Target: DUF4390 domain-containing protein, from Bacteria (possibly one domain of it): MASLCQVRSSYGQEAQISDFTVTNSEKHLLLYLTVTDWFTADMEAAIHNGIPITFAFAIDLYAKRSNWPDKKITAHEFNHVMEYDSLKKEYHIHRNEKGDSRVTSSLDDARKLMSEINGFKVLPLDELDPQVSYTIRAKAKLARKTMPRYFHYLVPFSSPWDFETKWHNLTLRLTL
Starting binder, a 71-residue minibinder: MKKKRRYPGEEYEENGERYGIIYLANGDAPLSREEKIKEAERVYEIFKKRLGENSAITKAVAEYIEKLKAQ

No measured affinity stands behind any verdict here; the structures and the binding outcomes alike are computed predictions.

### E14G + R50E

This mutant made two changes to the starting design. E14, in a loop, became glycine, and R50, in helix 1, became glutamate. The model could not place the starting binder on the target dependably, so no contacts can be named for either old residue. The mutant is predicted to bind worse, and the starting design remained the best design so far. The new residues had no dependable contacts either. R50E swaps a positive charge for a negative one, which may have hurt, but the pair was tested together.

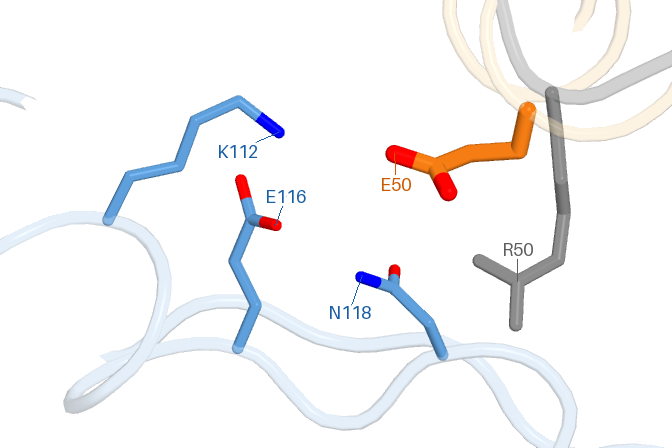
Close-up of R50E, with the old side chain in gray (old binder laid onto the new pose), the new one in orange, and target residues K112, E116 and N118 in blue. The close-ups each come from a single predicted structure, whose polar contacts are dashed; some don't hold up in repeat predictions, and the text doesn't count them.

### G9H + R50A

Here loop residue G9 became histidine and R50 became alanine, again with no reliable contacts for the old residues. The mutant ranks lower than the best design so far, which stayed unchanged. Its own placement was too uncertain to show what H9 or A50 did. Alanine is short and uncharged, so losing arginine's reach and charge is one possible reason.

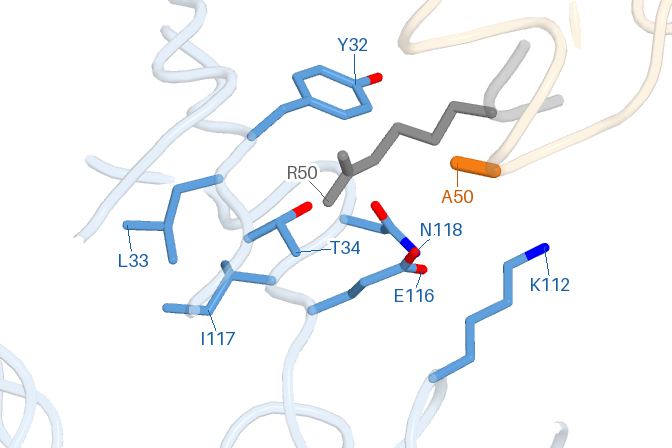
Close-up of R50A, with target residues Y32, L33, T34, K112, E116, I117 and N118.

### V43T + R50L

Both changes were in helix 1: V43 became threonine, a more polar side chain of similar size, and R50 became leucine. Neither old residue had a contact that could be trusted. By the score, this mutant is inferior, and neither change was kept. No new contacts could be assigned. Leucine has bulk but no charge, so the lost charge may matter, though V43T could also have contributed.

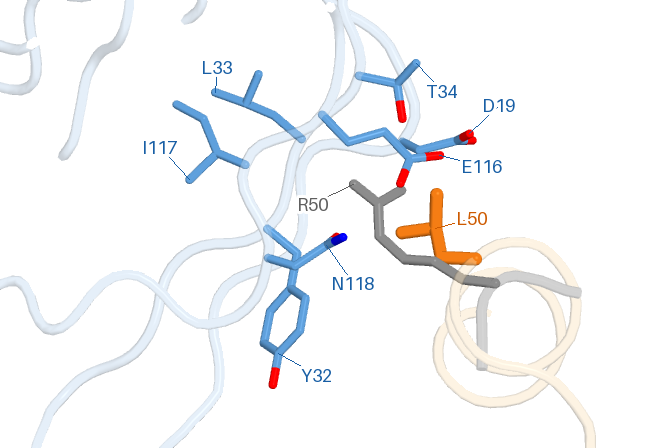
Close-up of R50L, with target residues D19, Y32, L33, T34, E116, I117 and N118.

### E10D + R50P

Loop residue E10 became aspartate, which keeps the charge on a shorter side chain, and R50 became proline. The starting contacts were still unknown. This is a poorer predicted binder than the best design so far, so the start was retained. The pose was again unreliable. Proline removes the charge and tends to disturb the middle of a helix, so R50P is the likelier culprit, though this is unproven.

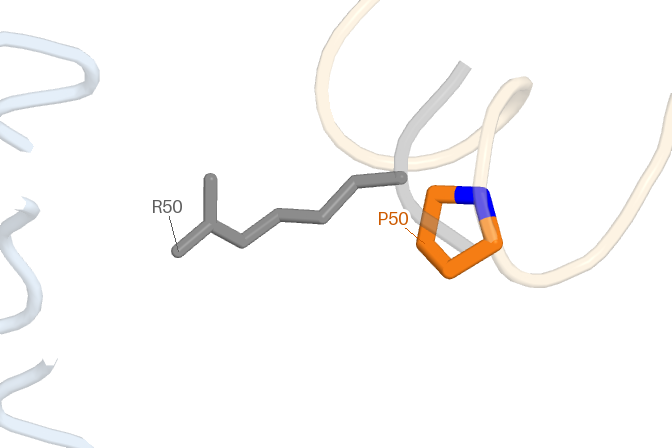
Close-up of R50P, with the old binder laid onto the new pose and no target residue close enough to be drawn.

### E10R + Y23E

This time E10 became arginine, reversing its charge, and Y23, in another loop, became glutamate in place of a large aromatic ring. Neither old residue had an assignable contact. The mutant ranks about level with the best design so far, and the changes were not carried forward. R10 made no lasting contact with the target, while E23 lay against the target's T175. That single contact does not explain the even result.

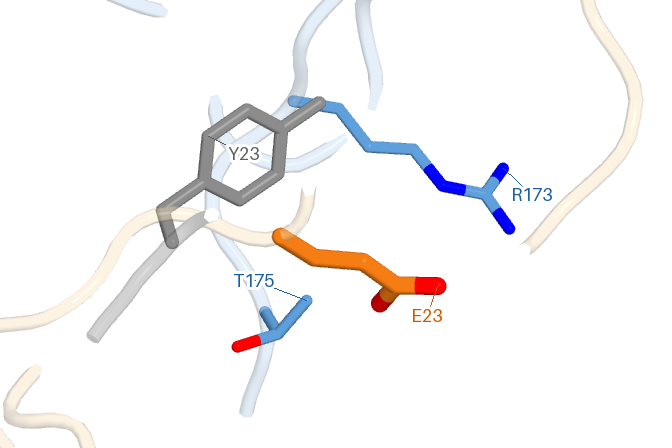
Close-up of Y23E, with the old binder laid onto the new pose and target residues R173 and T175.

### D28E + R50E

D28, in a loop, became glutamate, one carbon longer with the same charge, and R50 became glutamate as well. The old contacts remained unknown. The pair is expected to hurt binding, and the starting design stayed in place. No contacts could be read from the new pose. The reversed charge at position 50 is a plausible cause, but D28E cannot be cleared.

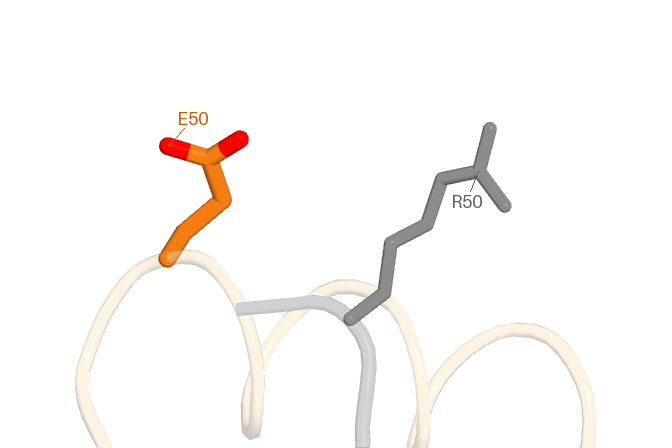
Close-up of R50E, with the old binder laid onto the new pose and no target residue close enough to be drawn.

### R50L

This mutant carried one change, arginine to leucine at position 50 in helix 1, with no other change to confuse the result. R50's contacts were still undetermined. The mutant is predicted to bind worse, so R50 was kept. L50 had no dependable contacts, but the test does isolate the residue: leucine alone was enough to lower the ranking. The loss of positive charge is the simplest inference.

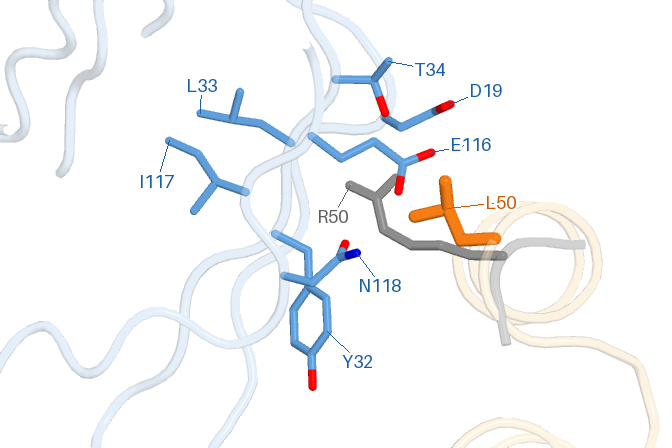
Close-up of R50L, with target residues D19, Y32, L33, T34, E116, I117 and N118.

### P30A

Loop residue P30 became alanine, swapping a rigid residue for a small, more flexible one. No contact was known for P30. The score barely separates this mutant from the best design so far, which was left as it was. A30 had no assignable contact, so the structure offers no explanation.

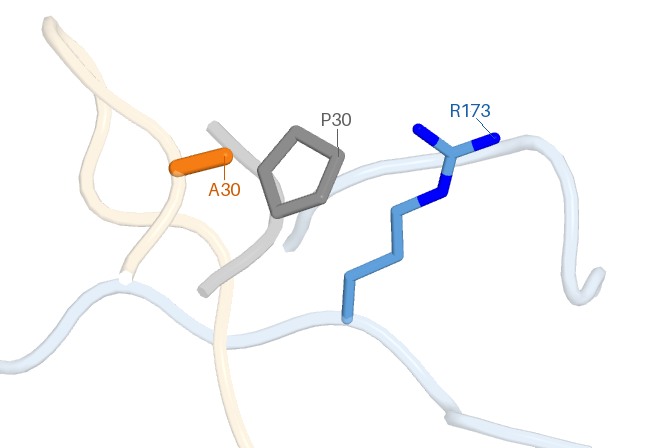
Close-up of P30A, with target residue R173.

### I57P

I57, early in helix 2, became proline. Its old contacts were unknown. This mutant is a better predicted binder, and I57P was carried forward as part of the new best design so far. P57 made only slight contact with the target's Y32. That is too little to account for the gain, and proline in a helix is usually a risk, so the reason remains open.

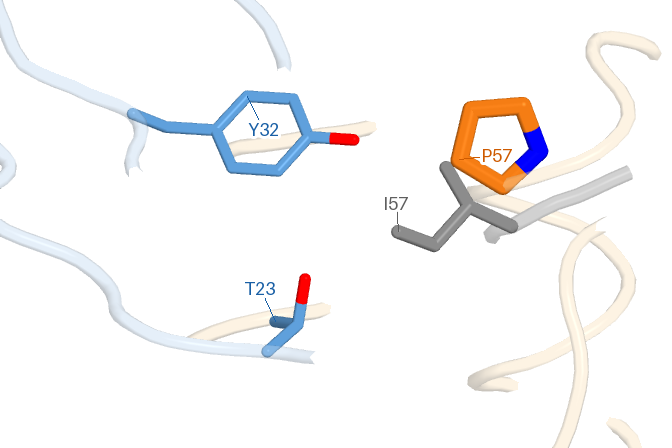
Close-up of I57P, with target residues T23 and Y32.

### R18M + P57K

From the new best design, loop residue R18 became methionine and P57 became lysine. R18 had paired with the target's E26 through a salt bridge and a hydrogen bond between the two backbones, while P57 just grazed Y32. The mutant ranks lower, so R18 and P57 were both retained. Neither M18 nor K57 had a dependable contact. Methionine cannot form a salt bridge with E26, which may have contributed, but the two changes were not separated.

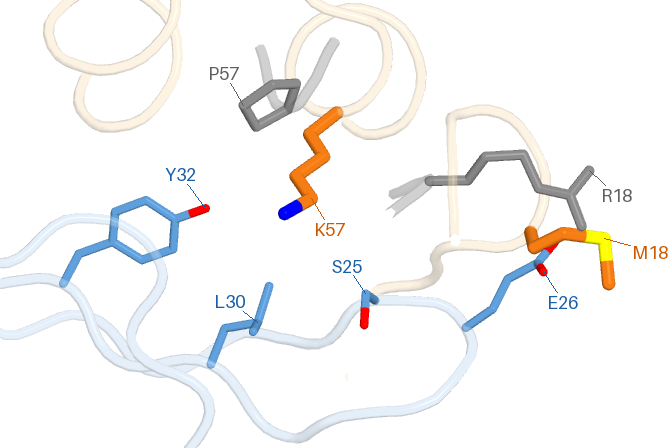
Close-up of R18M and P57K, with the mutant laid onto the earlier design's pose and target residues S25, E26, L30 and Y32.

### A25S + R50K

A25, in strand 1 of the binder, became serine, and R50 became lysine. A25 had nestled against the target's L170 and L172. R50 had lain along E116, with side-chain hydrogen bonds to T34, N118 and the backbones of L33 and I117. This mutant is superior by a wide margin in the predictions, and both changes were kept.

S25 touched T171 and L172 only lightly. K50 kept the hydrogen bonds to T34, N118 and the L33 backbone, lay against Y32 and E116, and formed a salt bridge with E116. Its own backbone also bonded to K112. Lysine keeps the positive charge beside acidic E116, which probably suits this spot, but the gain belongs to the pair.

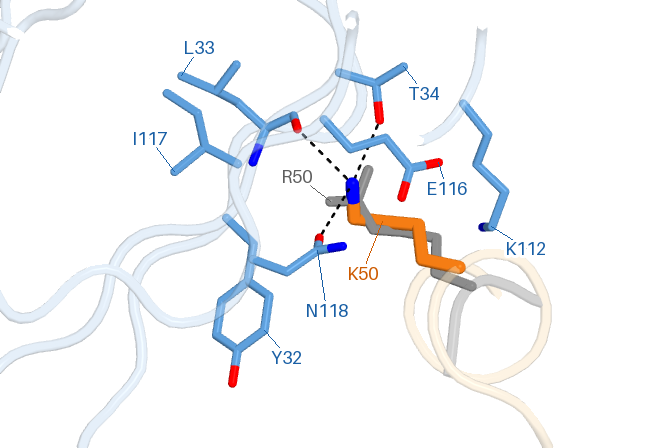
Close-up of R50K, with target residues Y32, L33, T34, K112, E116, I117 and N118.

### R5F + K67W

Two positive residues became aromatic: R5, in a loop, to phenylalanine, and K67, in helix 2, to tryptophan. Neither old side chain had a steady contact with the target. The pair is expected to help, and both changes joined the best design so far. F5 and W67 still made no steady contact. Elsewhere, the binder's Y19 now lay against the target's S25, while E17 and G20 each lost a hydrogen bond. These small shifts do not explain the gain.

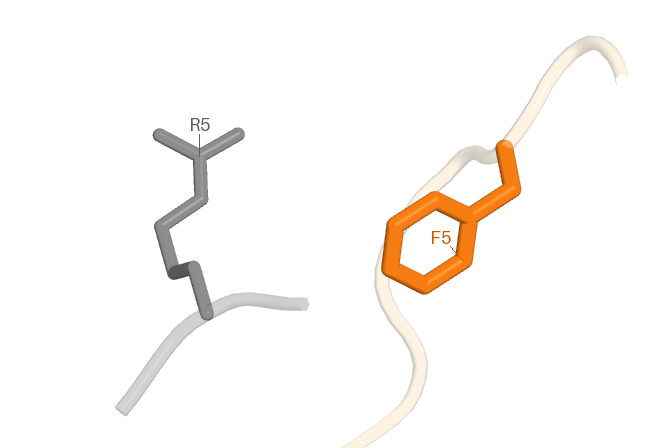
Close-up of R5F, with the old binder laid onto the new pose and no target residue close enough to be drawn.

### E17R + R42Q

Loop residue E17 became arginine, and R42, in helix 1, became glutamine. E17 had formed a salt bridge with the target's K121 and hydrogen bonds to S25 and H28; R42 had only brushed F20 and T21. This mutant is predicted to bind far worse, and neither change was kept. R17 and Q42 had no steady contacts. Arginine at 17 would put a positive charge near positive K121, a likely reason for the loss, though R42Q may have added to it.

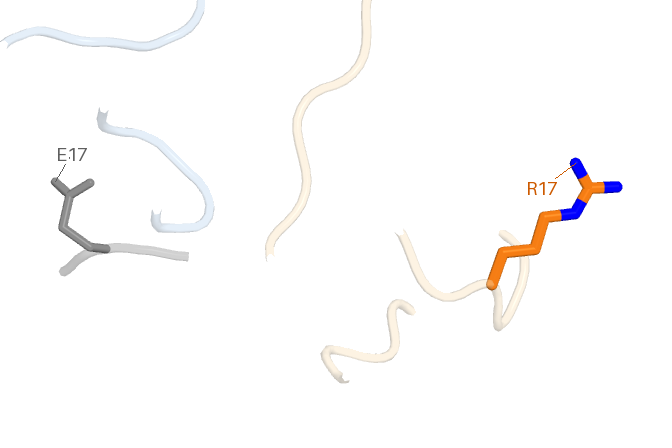
Close-up of E17R, with the old binder laid onto the new pose and no target residue close enough to be drawn.

### L24A

L24, in strand 1, became alanine, the only change. Leucine had filled a largely greasy patch formed by the target's V22, T23, L29 and L174. The mutant falls far below the best design so far, so L24 stayed. A24 reached only L170, and neighboring Y23 lost its backbone hydrogen bond to N24. Alanine is probably too small to cover this patch.

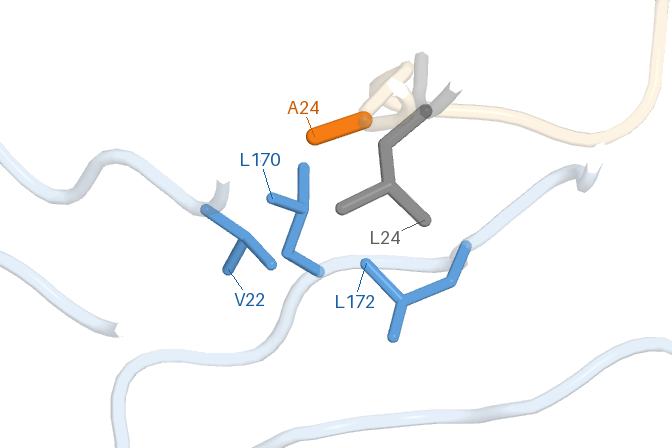
Close-up of L24A, with the old binder laid onto the new pose and target residues V22, L170 and L172.

### G20Y + A29K

Two loop residues grew: G20 became tyrosine and A29 became lysine. G20 had no steady contact, and A29 only touched the target's R173. The mutant ranks about the same, and the best design so far was left alone. Y20 lay against E26 and its backbone bonded to N24, while K29 had no steady contact. Lysine and R173 are both positive, so little attraction would be expected there.

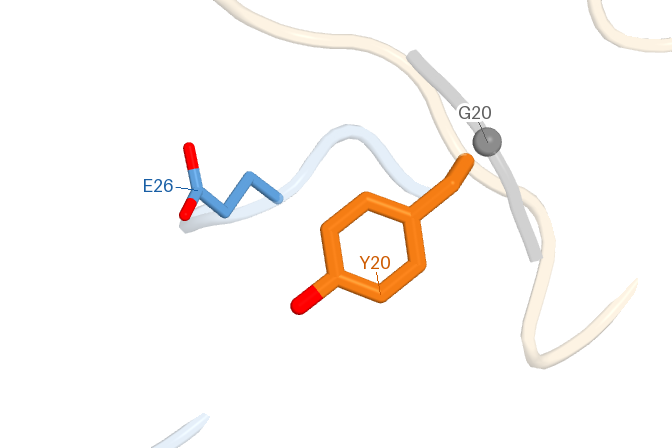
Close-up of G20Y, with target residue E26.

### Y23P + G27D

Y23 became proline and G27 became aspartate, both in loops. Y23 had lain against the target's N24 and made backbone hydrogen bonds to N24 and T175; G27 had joined its backbone to that of T171. By the score, the mutant is greatly inferior, and both old residues were retained. P23 kept its bonds to T175 but lost N24. D27 gained a salt bridge with R173 and a hydrogen bond to S133, but lost the T171 link. The new charge pair apparently did not compensate.

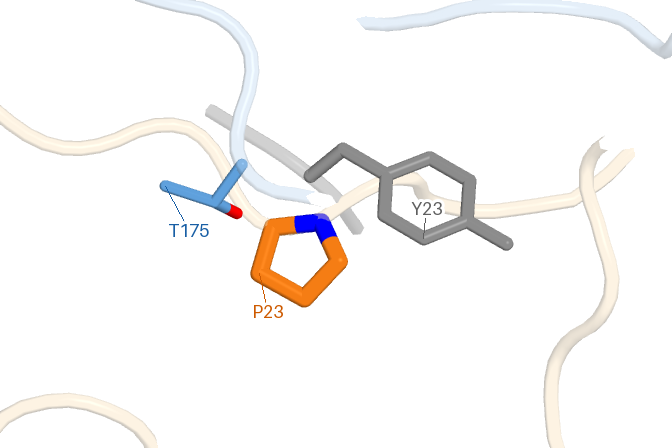
Close-up of Y23P, with the old binder laid onto the new pose and target residue T175.

### E17N + K50E

E17 became asparagine, polar but uncharged, and K50 became glutamate. E17 had its salt bridge with K121, and K50 had its own with E116, plus hydrogen bonds to T34, N118 and the L33 backbone. The pair is expected to hurt binding badly, and neither change was accepted. No dependable contacts remained for N17 or E50. One change removes a charge that matched K121, and the other sets a negative charge near E116; their shares cannot be separated.

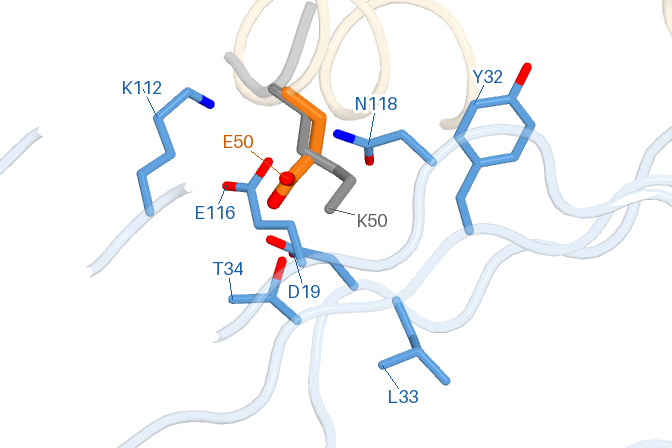
Close-up of K50E, with the mutant laid onto the earlier design's pose and target residues D19, Y32, L33, T34, K112, E116 and N118.

### The final design

The overall best carries R5F, A25S, R50K, I57P and K67W, and is predicted to bind far better than the start: MKKKFRYPGEEYEENGERYGIIYLSNGDAPLSREEKIKEAERVYEIFKKKLGENSAPTKAVAEYIEWLKAQ

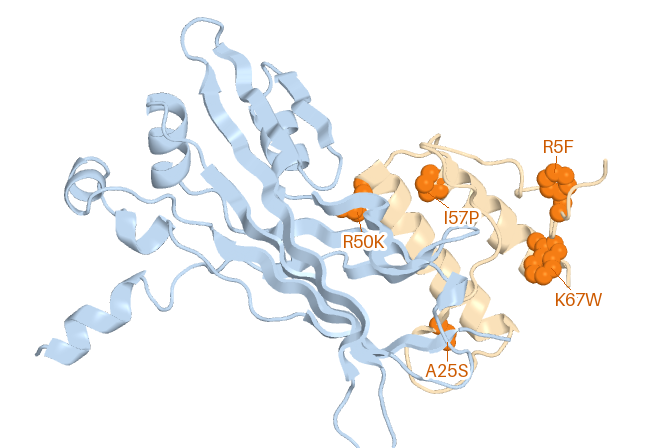
The whole final complex, with the target in pale blue, the binder in pale orange, and the side chains that differ from the start as orange spheres.

### What this target wants from a binder

The predictions favor a long, positively charged side chain at position 50, where it can meet the target's E116 and bond to T34, N118 and the L33 backbone. Leucine alone lowered the ranking; glutamate, alanine and proline also did so, though always alongside another change. Lysine came with a large gain, shared with A25S.

Position 24 favors a large greasy side chain against V22, L29 and L174, and alanine is best avoided. Position 17 appears to favor glutamate, opposite K121: both replacements fared far worse, but each had a partner. R18, facing E26, is probably worth keeping on the same logic.

In the loops, Y23 and G27 link to the target's N24, T175 and T171. Changing both to proline and aspartate fared badly, so that pair is one to avoid. Positions 20, 29 and 30 seem more tolerant. In helix 1, V43, F47 and L51 lie against T21, T23, Y32 and N118, but F47 and L51 were never varied, and V43 only alongside R50L.

Finally, some gains had no visible cause at the interface. I57P helped on its own, and R5F and K67W helped together, so contacts alone do not account for everything the predictions reward.